Student: The target is 6,7-dimethyl-8-ribityllumazine synthase from Phycisphaerales.

Target sequence: MARNTSLQPVAVIVSRYNASVTDRLREGARSAYAARGGRGTDLHVFSAPGAYELPVLAREAALSGRYAGVVTLGCVIRGQTRHDRYIAQAVADALMSVALGTGVPVAFGVITAETAGQARDRASGKKGNKGEEAMNAVLDTIETLGAIARGEGGGVVGGRAPDKAASDTSASRLGKTRRGGGKP

Starting minibinder sequence: MEEMLKEIEELFEEVLSIADPETAKIVELSYDKSMKYYDKYADEDPEFVERSMEVLLDNLERRLRRALR

Tutor: Every structure and outcome here is computed, with effects judged by comparing predicted interfaces, and none is measured.

Student: What does F48Y do, in the binder's third helix?

Tutor: Predicted binding is greatly reduced. Phe48 rests against the target's Pro9, His44 and Arg66, whereas the tyrosine variant has no reliable bound arrangement. Tyrosine adds only a hydroxyl, so this site may lack the room or a polar partner for it.

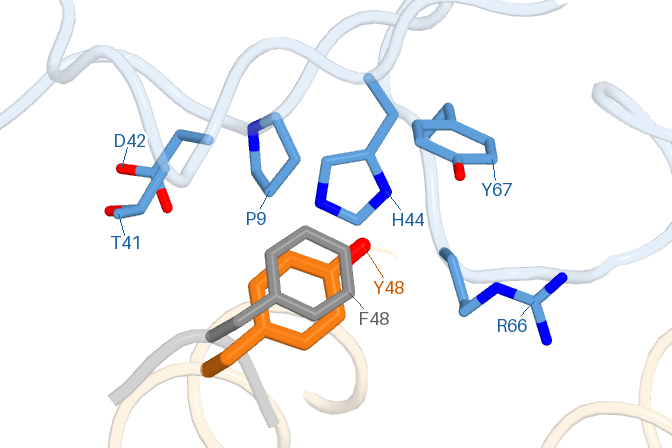
F48Y near Pro9, His44 and Arg66, with the old side chain gray, the new one orange and the target's residues blue. Only one of the repeated predictions is pictured each time, with dashes for its possible hydrogen bonds; the text counts only contacts that most of the models share.

Student: And E7R+K33Y+Y37K, across the first two helices?

Tutor: It scores far below the starting design, and its placement is uncertain. Originally, Glu7 touches the target's Met1, Lys33 forms a salt bridge with its Glu60, and Tyr37 lies against its Arg66. Putting lysine near that arginine could be repulsive, but no substitution can be singled out.

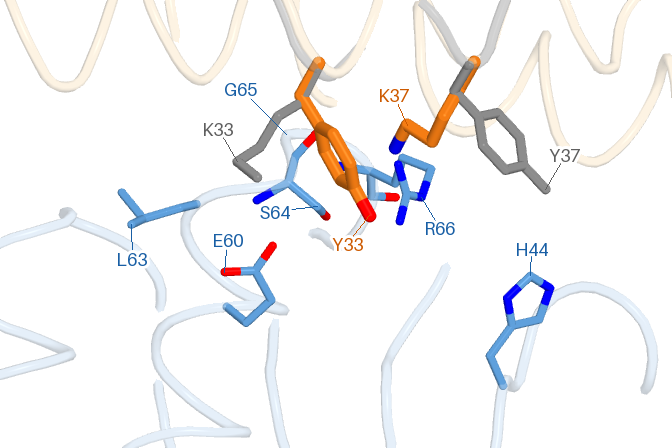
K33Y and Y37K with the target's Glu60, Leu63, Ser64 and Arg66.

Student: What about K33Q alone?

Tutor: Predicted binding is essentially unchanged, so the starting design stays. Lys33 pairs with the target's Glu60 and leans on Leu63 and Ser64. Neutral glutamine keeps only the Ser64 contact, and the binder shifts position. The salt bridge therefore seems dispensable here.

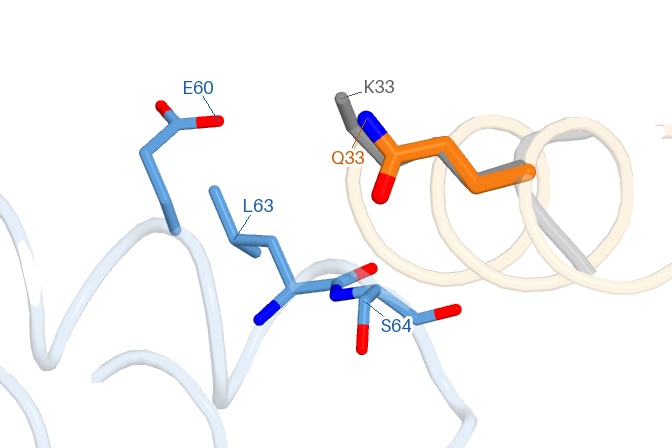
K33Q beside the target's Glu60, Leu63 and Ser64.

Student: How does S34L fare, in the second helix?

Tutor: It is a much poorer predicted binder. Ser34 hydrogen-bonds to the backbone of the target's Ser64, and with leucine no convincing complex emerges. Leucine cannot make that bond and is probably too bulky for such a close approach.

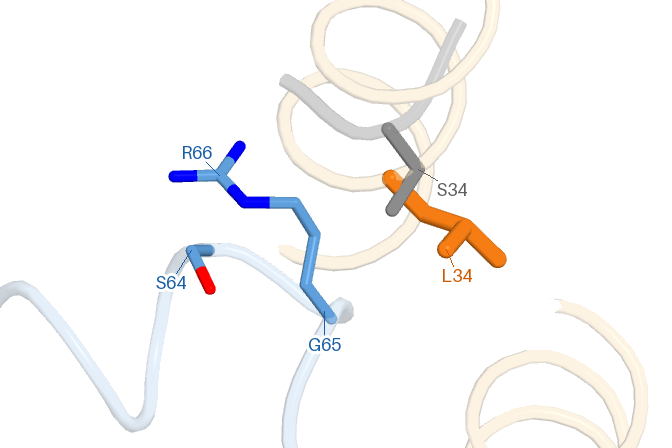
S34L by the target's Ser64, Gly65 and Arg66.

Student: What happens with E7L+R51L+L56A?

Tutor: It underperforms badly in silico, with no dependable docking. Besides Glu7's contact with the target's Met1, it gives up Arg51, which packs against Pro9 and forms a salt bridge with Asp42, despite the like-charged Arg39 nearby. Binder Leu56 only grazes the target's Gly65. Losing Arg51 is a plausible cause, though the effects cannot be separated.

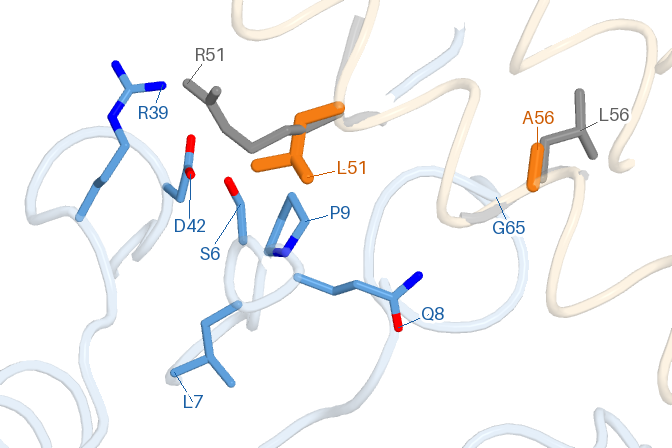
R51L and L56A with the target's Pro9, Arg39, Asp42 and Gly65.

Student: What is the effect of Y37L, in the second helix?

Tutor: It is expected to hurt severely. Tyr37 lies against the target's Arg66, while the leucine variant cannot be placed with confidence. An aromatic ring offers arginine a broad, flat face, which a branched aliphatic chain presumably cannot replace.

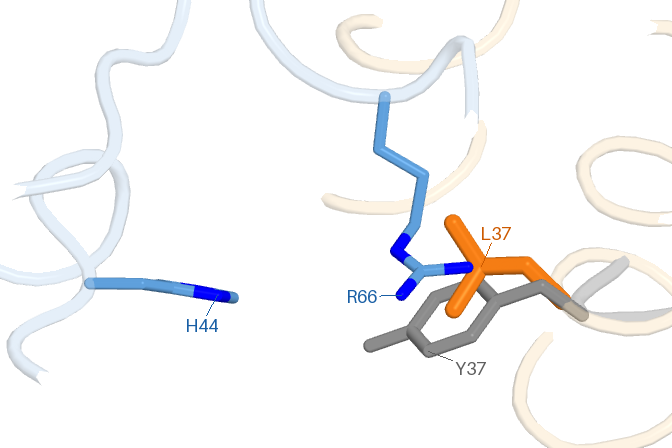
Y37L near the target's His44 and Arg66.

Student: And S52D, in the third helix?

Tutor: Predicted binding is sharply reduced. Ser52 also sits against the target's Arg66, so an acid might look attractive, yet the variant finds no trustworthy binding position. Aspartate may be too large, or too costly to strip of water in that space.

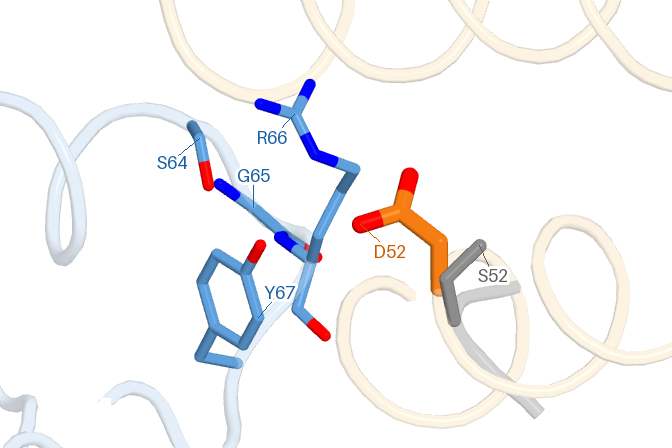
S52D with the target's Gly65, Arg66 and Tyr67.

Student: What does D58Y do, further along that helix?

Tutor: It scores below the starting design. Asp58 hydrogen-bonds to the target's Gln8. Tyrosine instead packs against Gln8 and Gly146 and hydrogen-bonds to the backbones of Ile142 and Gly146. These contacts do not explain the decline, and show that touching more of the target need not help.

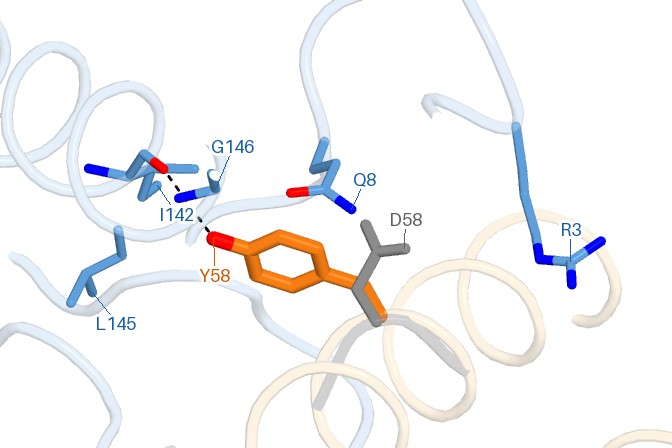
D58Y among the target's Gln8, Ile142 and Gly146.

Student: How about S30I, in the second helix?

Tutor: Predicted binding is greatly improved, making this the best design so far. Ser30 hydrogen-bonds to the backbone of the target's Leu63, whereas isoleucine packs against that leucine. Covering an exposed hydrophobic residue seems to be worth more than the polar bond.

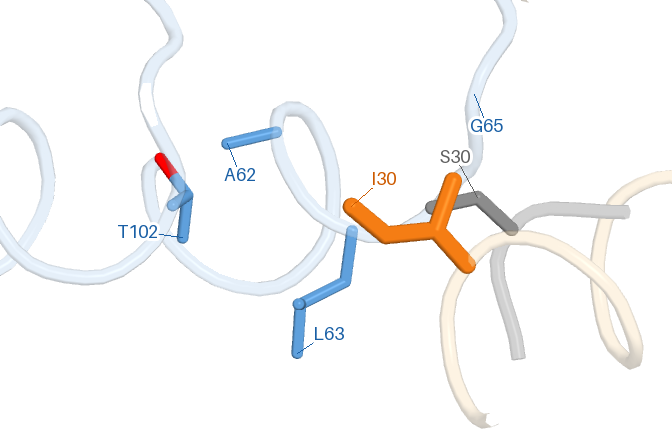
S30I beside the target's Ala62, Leu63 and Thr102.

Student: With Ile30 in place, what does L29E do?

Tutor: It outperforms the best design so far in silico and is carried forward. Leu29 touches the target's Leu63. Glutamate gives that up and sits near the target's Glu60, a like charge. Both changes look unfavorable, so the contacts leave this gain unexplained.

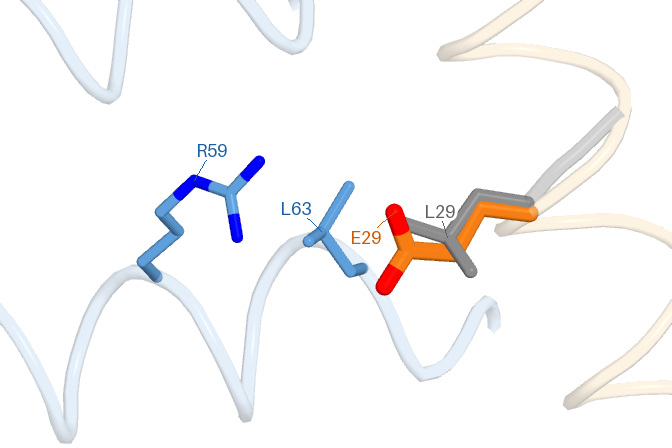
L29E near the target's Arg59 and Leu63.

Student: What does Y37L do on this background?

Tutor: It is again a far poorer predicted binder. Tyr37's contact with the target's Arg66 gives way to an unreliable complex. The gains at positions 29 and 30 apparently cannot make up for removing the ring.

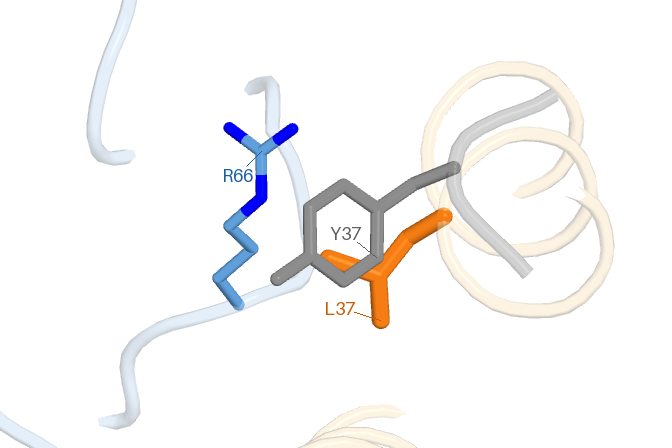
Y37L next to the target's Arg66.

Student: And V55A, in the third helix?

Tutor: It is expected to hurt. Val55 nestles among the target's Gln8, Pro9, Arg66, Tyr67 and Ala68, while alanine reaches only Gln8 and Ala68. Binder Arg51 also loses its hydrogen bonds to Ser6 and Leu7. New contacts, including a salt bridge from binder Glu47 to Arg39, do not compensate. Alanine probably leaves this hollow underfilled.

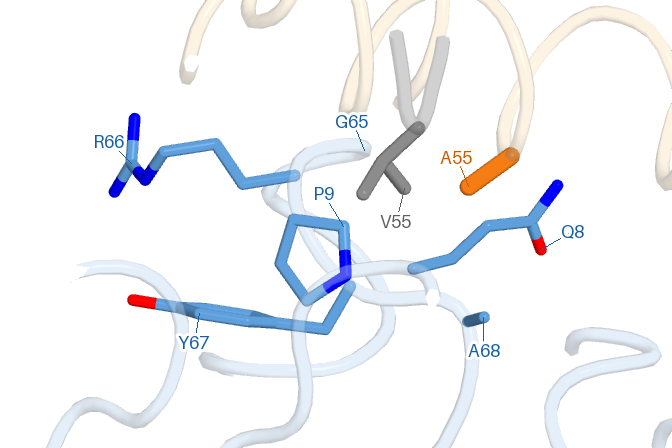
V55A among the target's Gln8, Pro9, Arg66, Tyr67 and Ala68.

Student: What about V55L+R66K+R69K, all in the binder?

Tutor: It scores far below the best design so far and has no credible bound position. The binder's own Arg66 and Arg69 make no lasting target contact, so suspicion falls on leucine crowding the hollow that Val55 fills. That remains an inference, since the three change together.

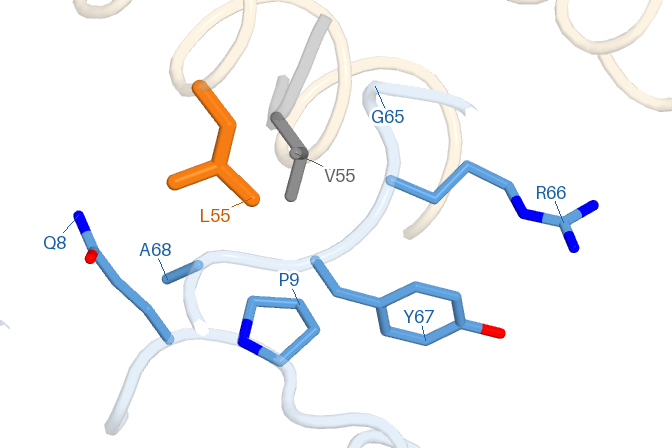
V55L with the target's Gln8, Pro9, Arg66, Tyr67 and Ala68.

Student: How does E29P fare, in the second helix?

Tutor: Predicted binding is strongly reduced. Proline removes the like charge near the target's Glu60 but only brushes Leu63. Elsewhere, binder Phe48 trades the target's Arg66 for Asp42, and binder Arg62 loses its hydrogen bond to the Gly103 backbone. Proline lacks the amide hydrogen a helix needs, so a distortion may spread across the interface.

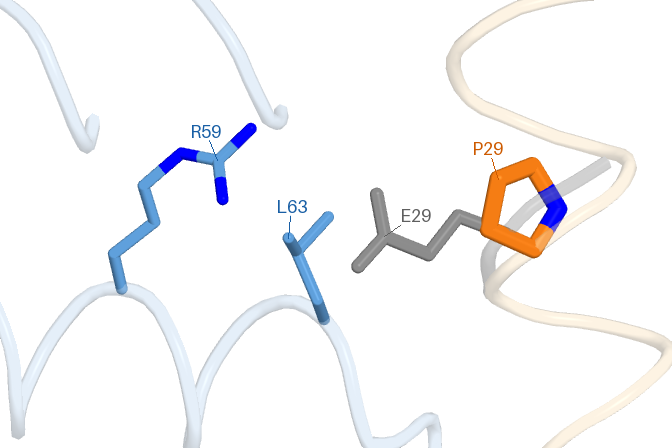
E29P near the target's Arg59 and Leu63.

Student: What comes of K33R+E47D+R65Y?

Tutor: It is a better predicted binder and becomes the best design so far. Arg33 keeps the salt bridge to the target's Glu60 and adds packing against Leu63 and Ser64, which Lys33 lacks on this background. Tyr65 touches Ala149, as Arg65 does, and also reaches Arg150. Neither acid at position 47 has a steady contact. Binder Glu29 is no longer close to Glu60, while Asp58 loses its bond to Gln8. The extra packing may help, but the credit belongs to the combination.

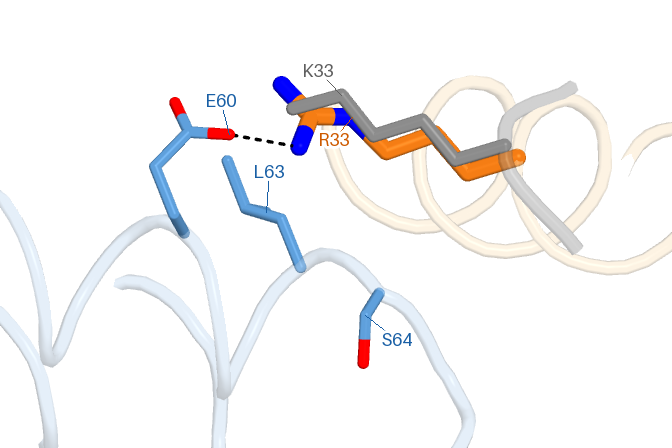
K33R beside the target's Glu60, Leu63 and Ser64.

Student: What does F48Y do with those substitutions in place?

Tutor: It underperforms heavily in silico. Tyrosine keeps Phe48's contacts with the target's Pro9 and His44 but loses Arg66. Binder Val55 also loses Pro9, and Arg62 loses Ala149. New hydrogen bonds from binder Asp58 to Gln8 and Asn59 to the Thr102 backbone do not offset this. As before, the hydroxyl seems to disturb a close fit.

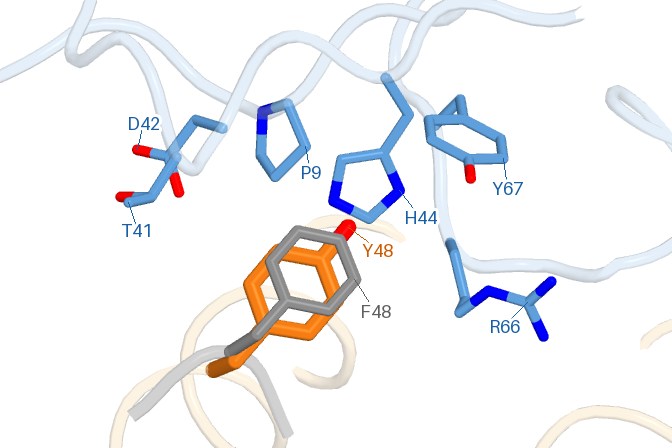
F48Y with the target's Pro9, His44 and Arg66.

Student: And I26Q+R33D+R69K?

Tutor: It scores far below the best design so far. Gln26 retains Ile26's contact with the target's Leu63 and adds a hydrogen bond to the Gly101 backbone. Asp33 loses Arg33's hold on Glu60, Leu63 and Ser64, while position 69 stays out of steady contact. The binder shifts, and its Arg62 releases Gly103. Since glutamine is tolerated at position 33, repulsion between aspartate and Glu60 is a likelier cause than the missing salt bridge alone, though Gln26 could also contribute.

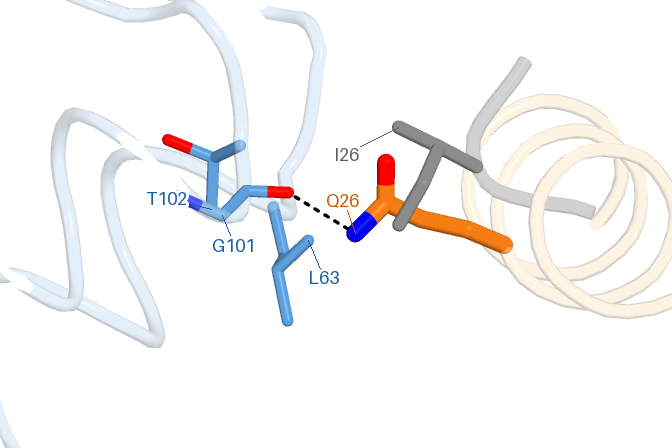
I26Q near the target's Leu63, Gly101 and Thr102.

Student: Which design is best overall?

Tutor: The one carrying L29E+S30I+K33R+E47D+R65Y. Its predicted binding is greatly improved over the start, and its interface is modelled with confidence.

Final sequence: MEEMLKEIEELFEEVLSIADPETAKIVEEIYDRSMKYYDKYADEDPDFVERSMEVLLDNLERRLYRALR

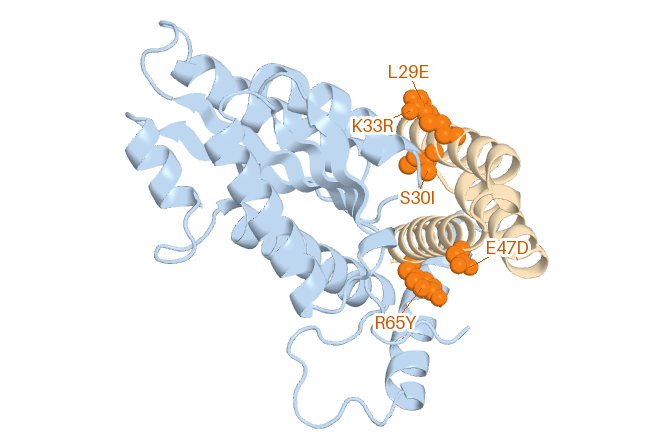
The whole final complex, with the target pale blue, the binder pale orange and the side chains that differ from the start as orange spheres.

Student: What does this target want from a binder?

Tutor: The predictions favor hydrophobic cover for the target's Leu63, supplied by Ile26 and Ile30 in the binder's second helix, with Ile30 the clearest single gain. Nearby, they favor small, polar Ser34 against the Ser64 backbone. Arg33 suits Glu60, although a positive charge there seems optional, and Glu29 is preferred for reasons the contacts do not reveal.

Around the target's Arg66 and Pro9, they favor a precise fit: aromatic Tyr37, Phe48 without a hydroxyl, small Ser52 and medium-sized Val55. Binder Arg51 adds a salt bridge to Asp42. Toward the binder's end, Arg62 and Arg63 bond to the backbones of the target's Gly103 and Thr102, and Tyr65 covers Ala149 and Arg150, though none of these binder residues is tested alone.

The predictions argue against proline at binder position 29, leucine at 34 or 37, tyrosine at 48 or 58, aspartate at 52 and alanine at 55. With less certainty, because they appear only in combinations, they also discourage an acid at 33 and leucine at 51 or 55.